# Reshaping an antibody interface against a plant proteinase inhibitor

The surface this antibody Fv covers on its target, a proteinase inhibitor from rosids, runs from a hydrophobic loop across neighbouring strands to a helix and a second loop. Acidic side chains lie among its nonpolar patches. All structures and binding outcomes here are computer predictions, not measurements.

Target sequence: MHYHKKSDTAGEGMKSSWPELVGKRGEEAKDIIDRENTKVKAEIISEDAIVLAVVVCERVYVRVNDCGIVTQTPFVG

Starting antibody: VH: EVQLVQSGAEVKKPGASVKVSCKASGYNFIIHPVHWVRQAPGQGLEWIGGIYVVVGLTKYRQKFQGRVTMTADTSTSTVYMELSSLRSEDTAVYYCARLFSKDPYILDGNWLDVWGQGTLVTVSS VL: DVQVTQSPSSLSASVGDRVTITCRSSQSISHLLANKYLSWYLHKPGKAPQLLIYESSTRYSGVPDRFSGSGSGTDFTLTISSLQPEDFATYYCMQQYGQIATFGQGTKVEIK

Predicted structure:
Amino acid sequence: MHYHKKSDTAGEGMKSSWPELVGKRGEEAKDIIDRENTKVKAEIISEDAIVLAVVVCERVYVRVNDCGIVTQTPFVG
Amino acid sequence: EVQLVQSGAEVKKPGASVKVSCKASGYNFIIHPVHWVRQAPGQGLEWIGGIYVVVGLTKYRQKFQGRVTMTADTSTSTVYMELSSLRSEDTAVYYCARLFSKDPYILDGNWLDVWGQGTLVTVSS
Amino acid sequence: DVQVTQSPSSLSASVGDRVTITCRSSQSISHLLANKYLSWYLHKPGKAPQLLIYESSTRYSGVPDRFSGSGSGTDFTLTISSLQPEDFATYYCMQQYGQIATFGQGTKVEIK
Repeated sequence: MHYHKKSDTAGEGMKSSWPELVGKRGEEAKDIIDRENTKVKAEIISEDAIVLAVVVCERVYVRVNDCGIVTQTPFVG
Repeated sequence: EVQLVQSGAEVKKPGASVKVSCKASGYNFIIHPVHWVRQAPGQGLEWIGGIYVVVGLTKYRQKFQGRVTMTADTSTSTVYMELSSLRSEDTAVYYCARLFSKDPYILDGNWLDVWGQGTLVTVSS
Repeated sequence: DVQVTQSPSSLSASVGDRVTITCRSSQSISHLLANKYLSWYLHKPGKAPQLLIYESSTRYSGVPDRFSGSGSGTDFTLTISSLQPEDFATYYCMQQYGQIATFGQGTKVEIK
């Protein structure tokens, strides 16, 4: 993964994976992710959504089932 | 400018096949899926299926499964829809439309923003 | 497959009227997803359909302010705040889910 590096600590060493959020509500997970890493934006998508295989450093997909429950570990990229 | 230009009207007999083309221009043809929608006389819009060129996926409404095939020719930026075993009920105007997303990395949850001009297919004995 | 039901099937209205059309999806999915996948179209005879509203409430470029969309989950509404002569047409909602798209049966808006 490559992105334009800023000189401060906000984007460095930031949490990049949230296995503890599997089973949480999608909205809760989104809020936690956005709070815990201010350099990313979480986006809720369907667990079976088709996405391009491109790593994006400022993005976390939160995959939810039909009930809005997180089914896969969210991670940066 | 973004355009979808379809092939001309067709007249077919029951039992035949028809292949309608939809040529894309003005955008990255491979990334954005193309969907096909028809309207028979006196009827509403009916989704037929879609082709997701970048991932090699086709999806069809179950009613058309086994009779419809969607293909793409990337060298000409053209999508084709072929419907076989035609019946009089297949008389309709057929539209192609671009499935668009504001997130270029997500192919689901989109809308049909640019439409072809339509192709009338008449099935008569 | 998802079933999408529009109401009413047709209506008669005068220029200047407020018109409300509803769309109900048979698929029970989280509102977190349903709103992303709902769009509204206008269709006139002899013309291709035209996108009006995407993601349930966002107007497409060039669509007049009198058109608005609302709703969530399984129930969605298109409102035309003051009907104009060019608005007499058939309106469709469409929901995409699991790469399958489903149109409502349409609502024909006619001159009273």

H: and L: mark the antibody's heavy and light chains, and unprefixed residues belong to the target. Numbering is sequential along each chain. Every mutant is made from and compared with the template, the best design so far.

Initially, CDR-H3 pairs its backbone with Ile50 and Leu52 in the hydrophobic loop, while CDR-L1 reaches across Glu27, Ile44 and Asp66.

## H:Asp103→Glu, H:Ile106→Ser, H:Asp108→Asn, L:Lys36→Asn

What happens with these polar replacements in CDR-H3 and CDR-L1?

The mutant is predicted to bind far worse. It cannot be placed reliably on the target, so only the old contacts offer clues. Serine may sacrifice H:Ile106's packing against Tyr61, and neutral asparagine cannot reproduce L:Lys36's salt bridge to Glu43.

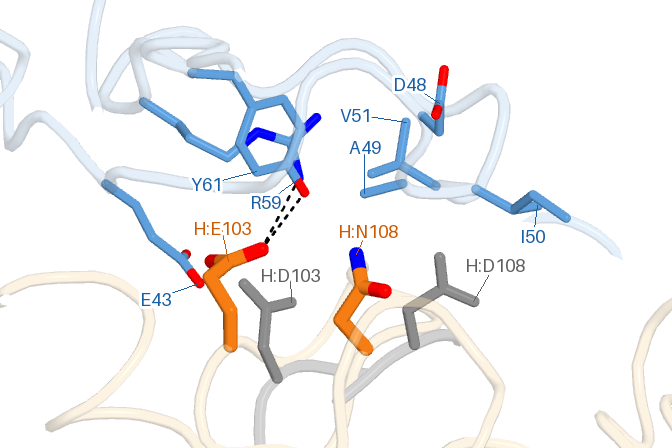
H:Asp103→Glu and H:Asp108→Asn near Glu43, Ala49 and Ile50, with old side chains gray, new ones orange and target residues blue. Dashes in these pictures mark polar contacts in a single prediction; a bond that most other predictions lack is treated as absent in the text.

## H:Asp103→Trp, H:Tyr105→Ala

Can CDR-H3 gain an aromatic side chain at one position and surrender another?

This pair comes out behind in the prediction, again without a dependable pose. Tryptophan removes a negative charge near Glu43 but adds bulk, while alanine is probably too short to reach Val54 and Val56 as tyrosine does. Neither can be singled out.

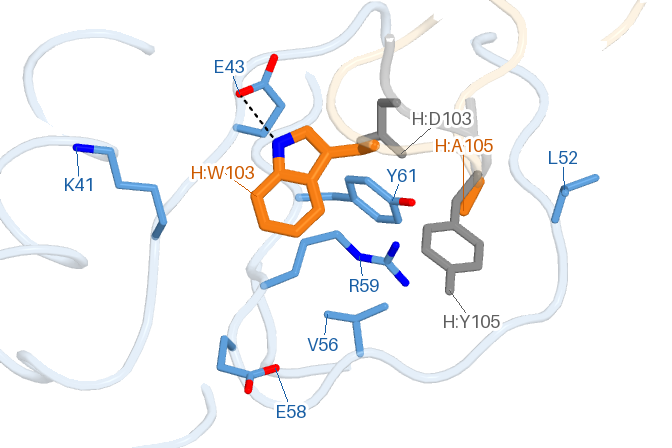
H:Asp103→Trp and H:Tyr105→Ala with Glu43, Leu52 and Val56.

## H:Ile106→Val, L:Leu33→Tyr

How does trimming a CDR-H3 side chain combine with enlarging one in CDR-L1?

The replacements are predicted to be tolerated, with about equal binding, and the template stays. H:Val106 keeps Tyr61 and adds Val51. L:Tyr33 retains Val64, trades Ile45 and Ser46 for Ile44 and Gly68, and hydrogen-bonds to Glu27's backbone. Gains and losses may cancel.

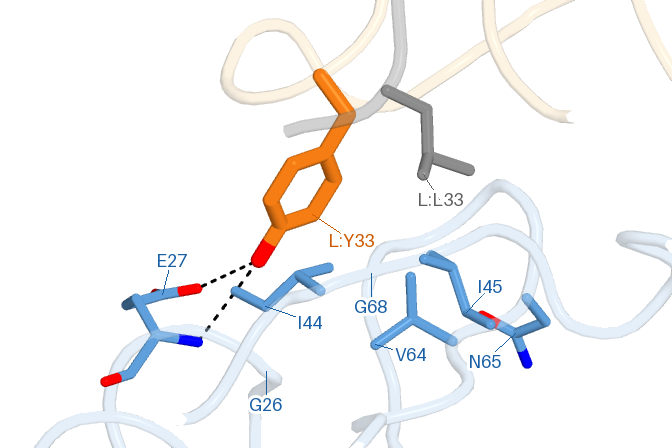
L:Leu33→Tyr among Glu27, Ile44, Val64 and Gly68.

## H:Phe29→Ile, L:Tyr97→Arg

What follows from replacing aromatic rings in CDR-H1 and CDR-L3?

The mutant is a better predicted binder and becomes the template, with both replacements. Where tyrosine rested against Asp66, L:Arg97 forms a salt bridge. That charge pairing is the likely benefit, since H:29 has no stable target contact before or after, though the replacements are not tested separately. Meanwhile H:Val55 and L:Gln99 lose their packing against Ile50.

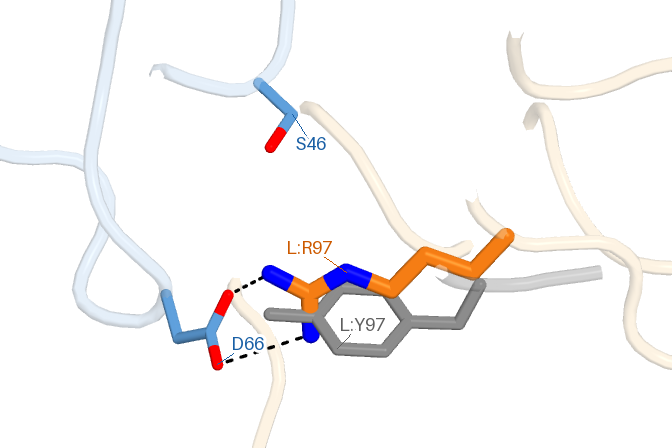
L:Tyr97→Arg with Asp66 and Ser46.

## H:Ile106→Val, H:Leu112→Phe, L:Leu32→Ile, L:Tyr37→Glu

How do three hydrophobic swaps fare alongside a new acid?

Predicted binding is worse. H:Val106 holds Tyr61 but gives up the template's contact with Ile45. L:Ile32, branching nearer its backbone, loses Gly26 on the helix. L:Glu37 drops a marginal contact with Ser46, and H:112 stays off the interface. Thinner packing may explain the decline.

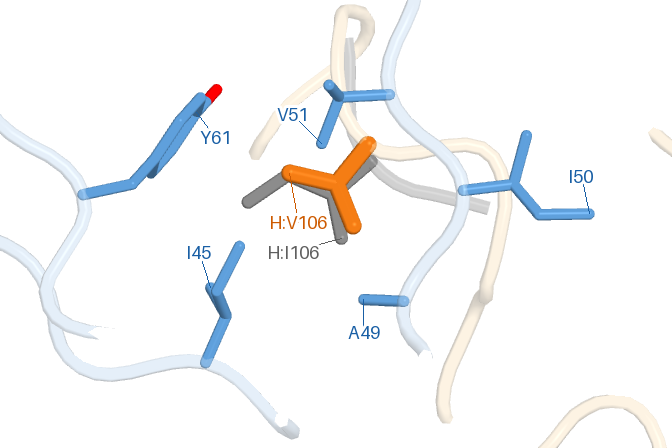
H:Ile106→Val with Ile45, Val51 and Tyr61.

## H:Val54→Ile, H:Lys102→Ser, H:Ile106→Val, H:Asp108→Glu

What if two heavy-chain side chains lengthen and two shorten?

This mutant comes out ahead in the prediction, and all four replacements enter the template. H:Glu108 still lies against Ala49 but now hydrogen-bonds to the side chain and backbone of Ser46, plausibly through its longer reach. H:Ile54 and H:Val106 keep their predecessors' partners, and H:Ser102 remains out of steady contact. The unchanged H:Asp103 gains packing against Glu43 and a hydrogen bond to Tyr61. Glutamate offers the clearest explanation, but the credit belongs to the set.

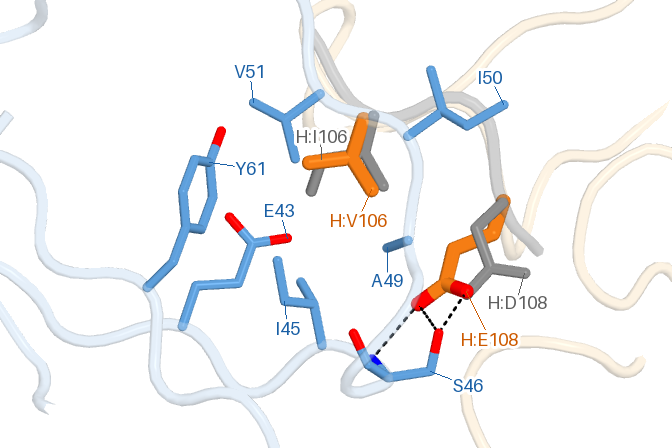
H:Ile106→Val and H:Asp108→Glu near Ile45, Ser46, Ala49 and Tyr61.

## H:Tyr105→Phe, L:Leu33→Trp

What comes of removing a hydroxyl in CDR-H3 and adding an indole in CDR-L1?

The result is a poorer predicted binder. H:Phe105 keeps its backbone bond to Leu52 but loses Val56. L:Trp33 meets Ile44 in place of Ile45, Ser46 and Val64, and its neighbours L:Ile29 and L:Leu32 lose packing too. The large ring may unsettle CDR-L1.

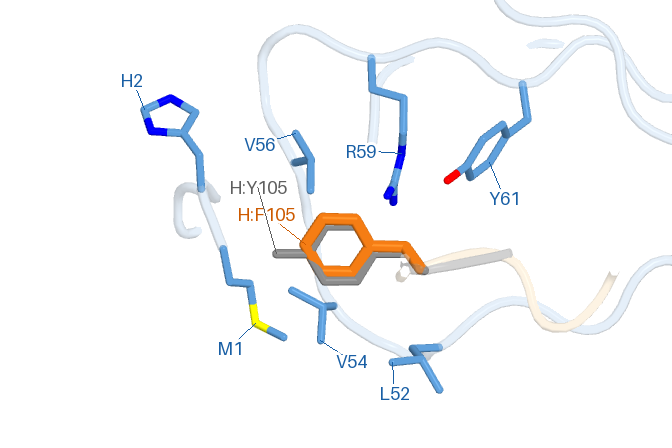
H:Tyr105→Phe beside Leu52, Val54 and Val56.

## H:Tyr105→Phe, H:Leu107→Ile, L:Ile29→Pro, L:Ser30→Gly

Do side chains matter where the two proteins pair their backbones?

Together these replacements are predicted to be severely damaging. The backbone bonds to Leu52, Ile50 and Asp66 survive, but L:Pro29 only grazes Asp66, H:Val106 loses Ile45, and H:Glu108 loses its bond to Ser46's backbone. Rigid proline beside flexible glycine may reshape CDR-L1, while new branching at H:107 may shift CDR-H3.

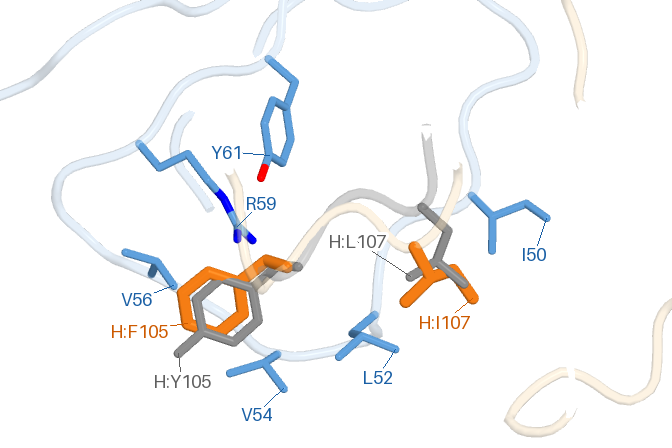
H:Tyr105→Phe and H:Leu107→Ile along Ile50, Leu52, Val54 and Val56.

## H:Tyr105→Asn, L:Ser28→Arg

Can a small amide face the hydrophobic loop while CDR-L1 gains a positive charge?

The prediction is about level, so the template is unchanged. H:Asn105 keeps the backbone bond to Leu52 but sheds the packing against Leu52, Val54 and Val56. L:Arg28, like serine, only brushes Asp66. The ring therefore seems dispensable, unless arginine compensates through longer-range attraction.

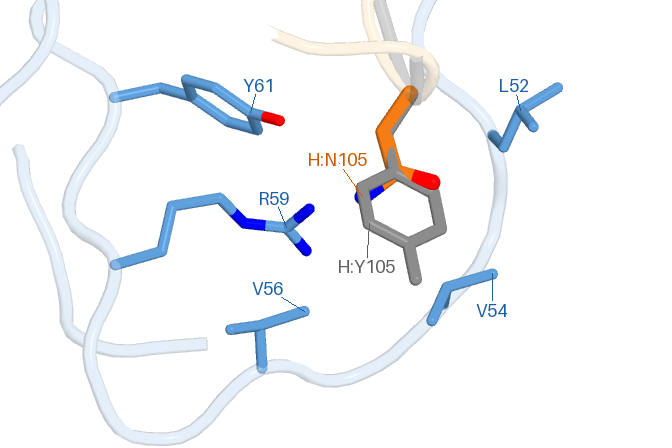
H:Tyr105→Asn with Leu52, Val54 and Val56.

## L:Leu32→Ile, L:Tyr37→Ile

How does isoleucine suit these CDR-L1 positions?

The mutant is predicted to bind worse. Once more L:Ile32 keeps Glu27 and Ile44 but misses Gly26, and L:37 loses its faint contact with Ser46. Leucine's shape may fit the helix better, although both mutants carrying L:Ile32 also replace L:Tyr37.

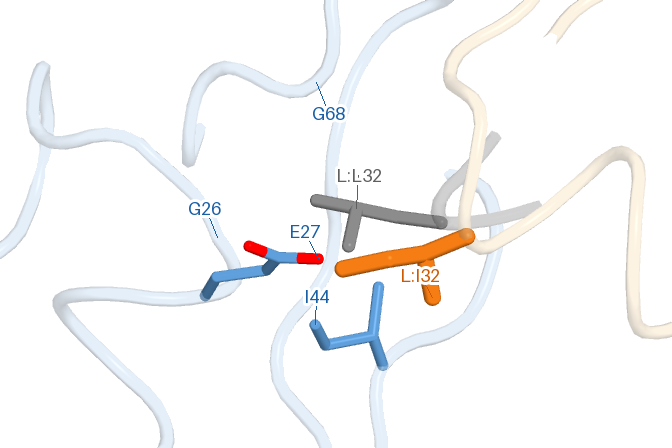
L:Leu32→Ile near Gly26, Glu27 and Ile44.

## H:Asp103→Tyr, L:Ile29→Tyr

What do tyrosines do opposite the target's acids?

They put the mutant far behind in the prediction. H:Tyr103 removes the like-charge pairing with Glu43, but also the packing there and the hydrogen bond to Tyr61. L:Tyr29 scarcely meets Asp66, against which isoleucine sat. Poor fit may outweigh any relief from repulsion.

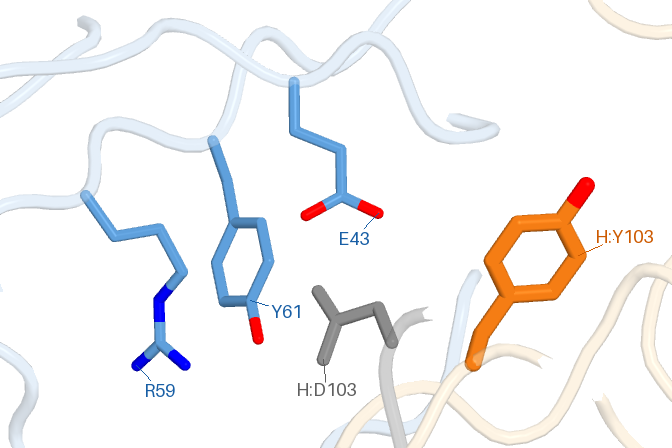
H:Asp103→Tyr with Glu43, Arg59 and Tyr61.

## H:Ile54→Arg, L:Ser30→Lys, L:Leu33→Tyr, L:Arg97→Tyr

What if positive charge moves from CDR-L3 to other loops, with tyrosines added?

This is a far poorer predicted binder. L:Tyr97 offers Asp66 a hydrogen bond instead of a salt bridge, and L:Lys30 loses the backbone bond to that residue. H:Arg54 still contacts Leu52, while L:Tyr33 exchanges Ile45 and Ser46 for Ile44. A looser hold on Asp66 is a likely cause.

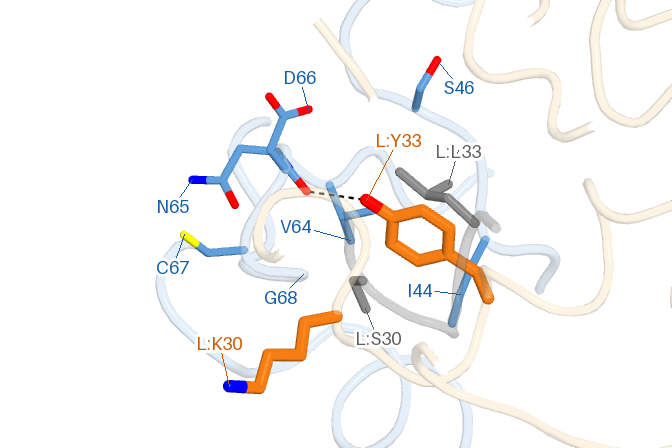
L:Leu33→Tyr and L:Ser30→Lys near Ile44, Val64 and Asp66.

## H:Leu107→Met, L:Lys36→Ala, L:Arg97→Leu, L:Gln99→Gly

How does a less polar light chain fare with methionine in CDR-H3?

The combination is predicted to be very damaging. The replaced light-chain positions all disengage, removing the Asp66 salt bridge and L:Lys36's bond to Ile44's backbone. H:Glu108 also releases Ser46. H:Met107 keeps Ile50 and adds Leu52, apparently too little to offset the polar losses.

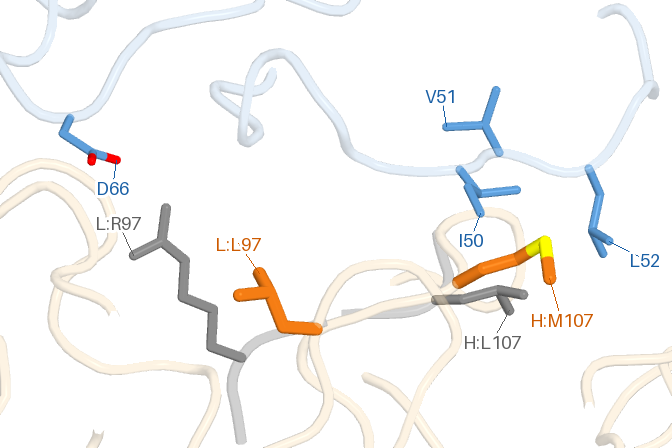
H:Leu107→Met and L:Arg97→Leu with Ile50, Leu52 and Asp66.

## L:Ser30→Tyr, L:Leu33→His

How does CDR-L1 respond to two polar rings?

The mutant falls behind in the prediction. L:Tyr30 preserves the backbone bond to Asp66, though neighbouring L:Ile29 loses its packing there. L:His33 touches Ile44 and Ile45 but leaves Ser46 and Val64, suggesting that it fits this largely nonpolar patch less well than leucine.

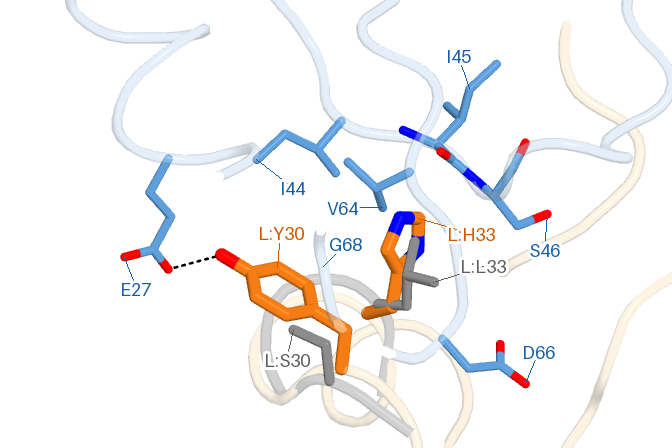
L:Leu33→His and L:Ser30→Tyr among Ile44, Ile45, Val64 and Asp66.

## H:Pro104→Ser, L:Ser30→Gly, L:His31→Leu, L:Arg97→Gly

What happens when the loops lose a proline and gain glycines and a leucine?

Predicted binding is far worse. Asp66 loses its salt bridge from L:97, its backbone bond from L:30 and its packing from L:Ile29, while L:Leu33 leaves Val64. H:Ser104 and L:Leu31 only skim the target. The losses around Asp66 probably dominate, perhaps compounded by flexibility.

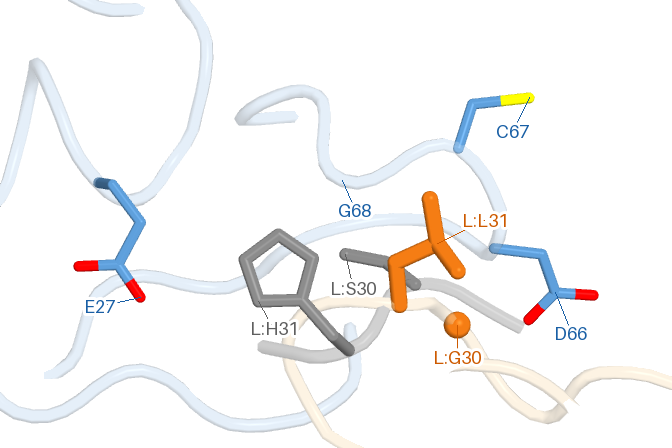
L:Ser30→Gly and L:His31→Leu near Glu27 and Asp66.

## H:Tyr105→Leu, L:Ile29→Val

Can smaller hydrophobic side chains serve in CDR-H3 and CDR-L1?

They make a poorer predicted binder. H:Leu105 keeps its bond and packing with Leu52 but loses Val54 and Val56, and L:Val29 hardly reaches Asp66. Because the H:Asn105 mutant loses more packing without falling behind, shortening L:Ile29 is a plausible but unproven cause.

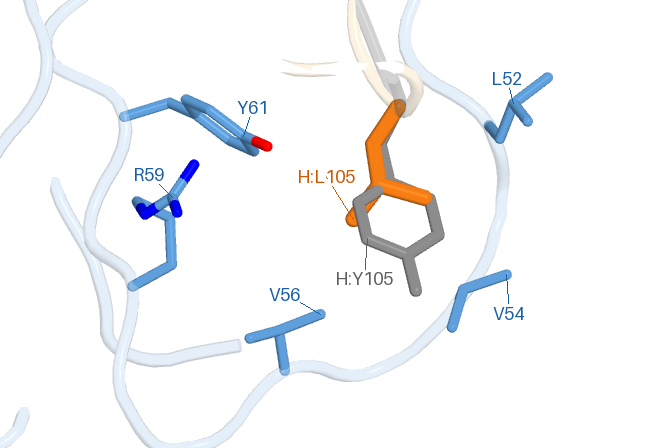
H:Tyr105→Leu beside Leu52, Val54 and Val56.

## What this target wants from a binder

The best design carries H:Phe29→Ile, H:Val54→Ile, H:Lys102→Ser, H:Ile106→Val, H:Asp108→Glu and L:Tyr97→Arg. It is predicted to bind far better than the start, with moderate confidence in the modelled interface.

Final antibody: VH: EVQLVQSGAEVKKPGASVKVSCKASGYNIIIHPVHWVRQAPGQGLEWIGGIYVIVGLTKYRQKFQGRVTMTADTSTSTVYMELSSLRSEDTAVYYCARLFSSDPYVLEGNWLDVWGQGTLVTVSS VL: DVQVTQSPSSLSASVGDRVTITCRSSQSISHLLANKYLSWYLHKPGKAPQLLIYESSTRYSGVPDRFSGSGSGTDFTLTISSLQPEDFATYYCMQQRGQIATFGQGTKVEIK

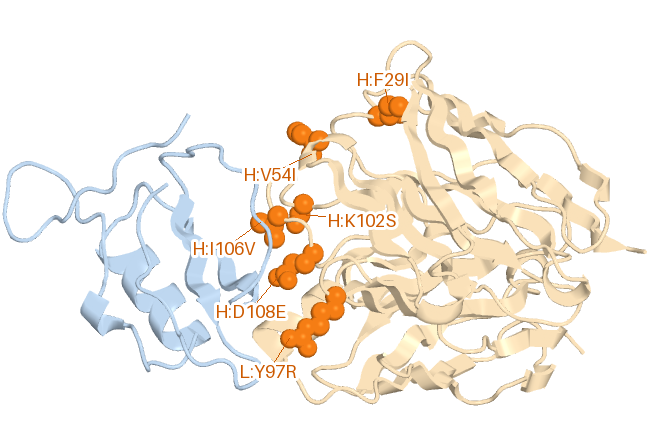
The whole final complex, with the target pale blue, the binder pale orange and side chains that differ from the start as orange spheres.

Every mutant combines replacements, so preferences at single positions are inferences. Around Asp66, the predictions favor arginine at L:97 for a salt bridge, isoleucine at L:29 for packing and a backbone bond from L:Ser30. Along the strands, they favor polar side chains of suitable reach: H:Glu108 for Ser46, L:Lys36 for Ile44's backbone and H:Asp103 for Tyr61, despite nearby Glu43.

For packing, they favor aliphatic residues: leucines at L:32 and L:33 against the helix and Val64, H:Val106 against Ile45 and Tyr61, and H:Leu107 and H:Ile54 on the hydrophobic loop. At H:105, backbone pairing with Leu52 persists without a ring.

The predictions argue against stripping polar partners from Asp66 or Ser46, putting glycine or proline into the contacting stretch of CDR-L1, and placing bulky aromatics at H:103 or L:29, or tryptophan or histidine at L:33.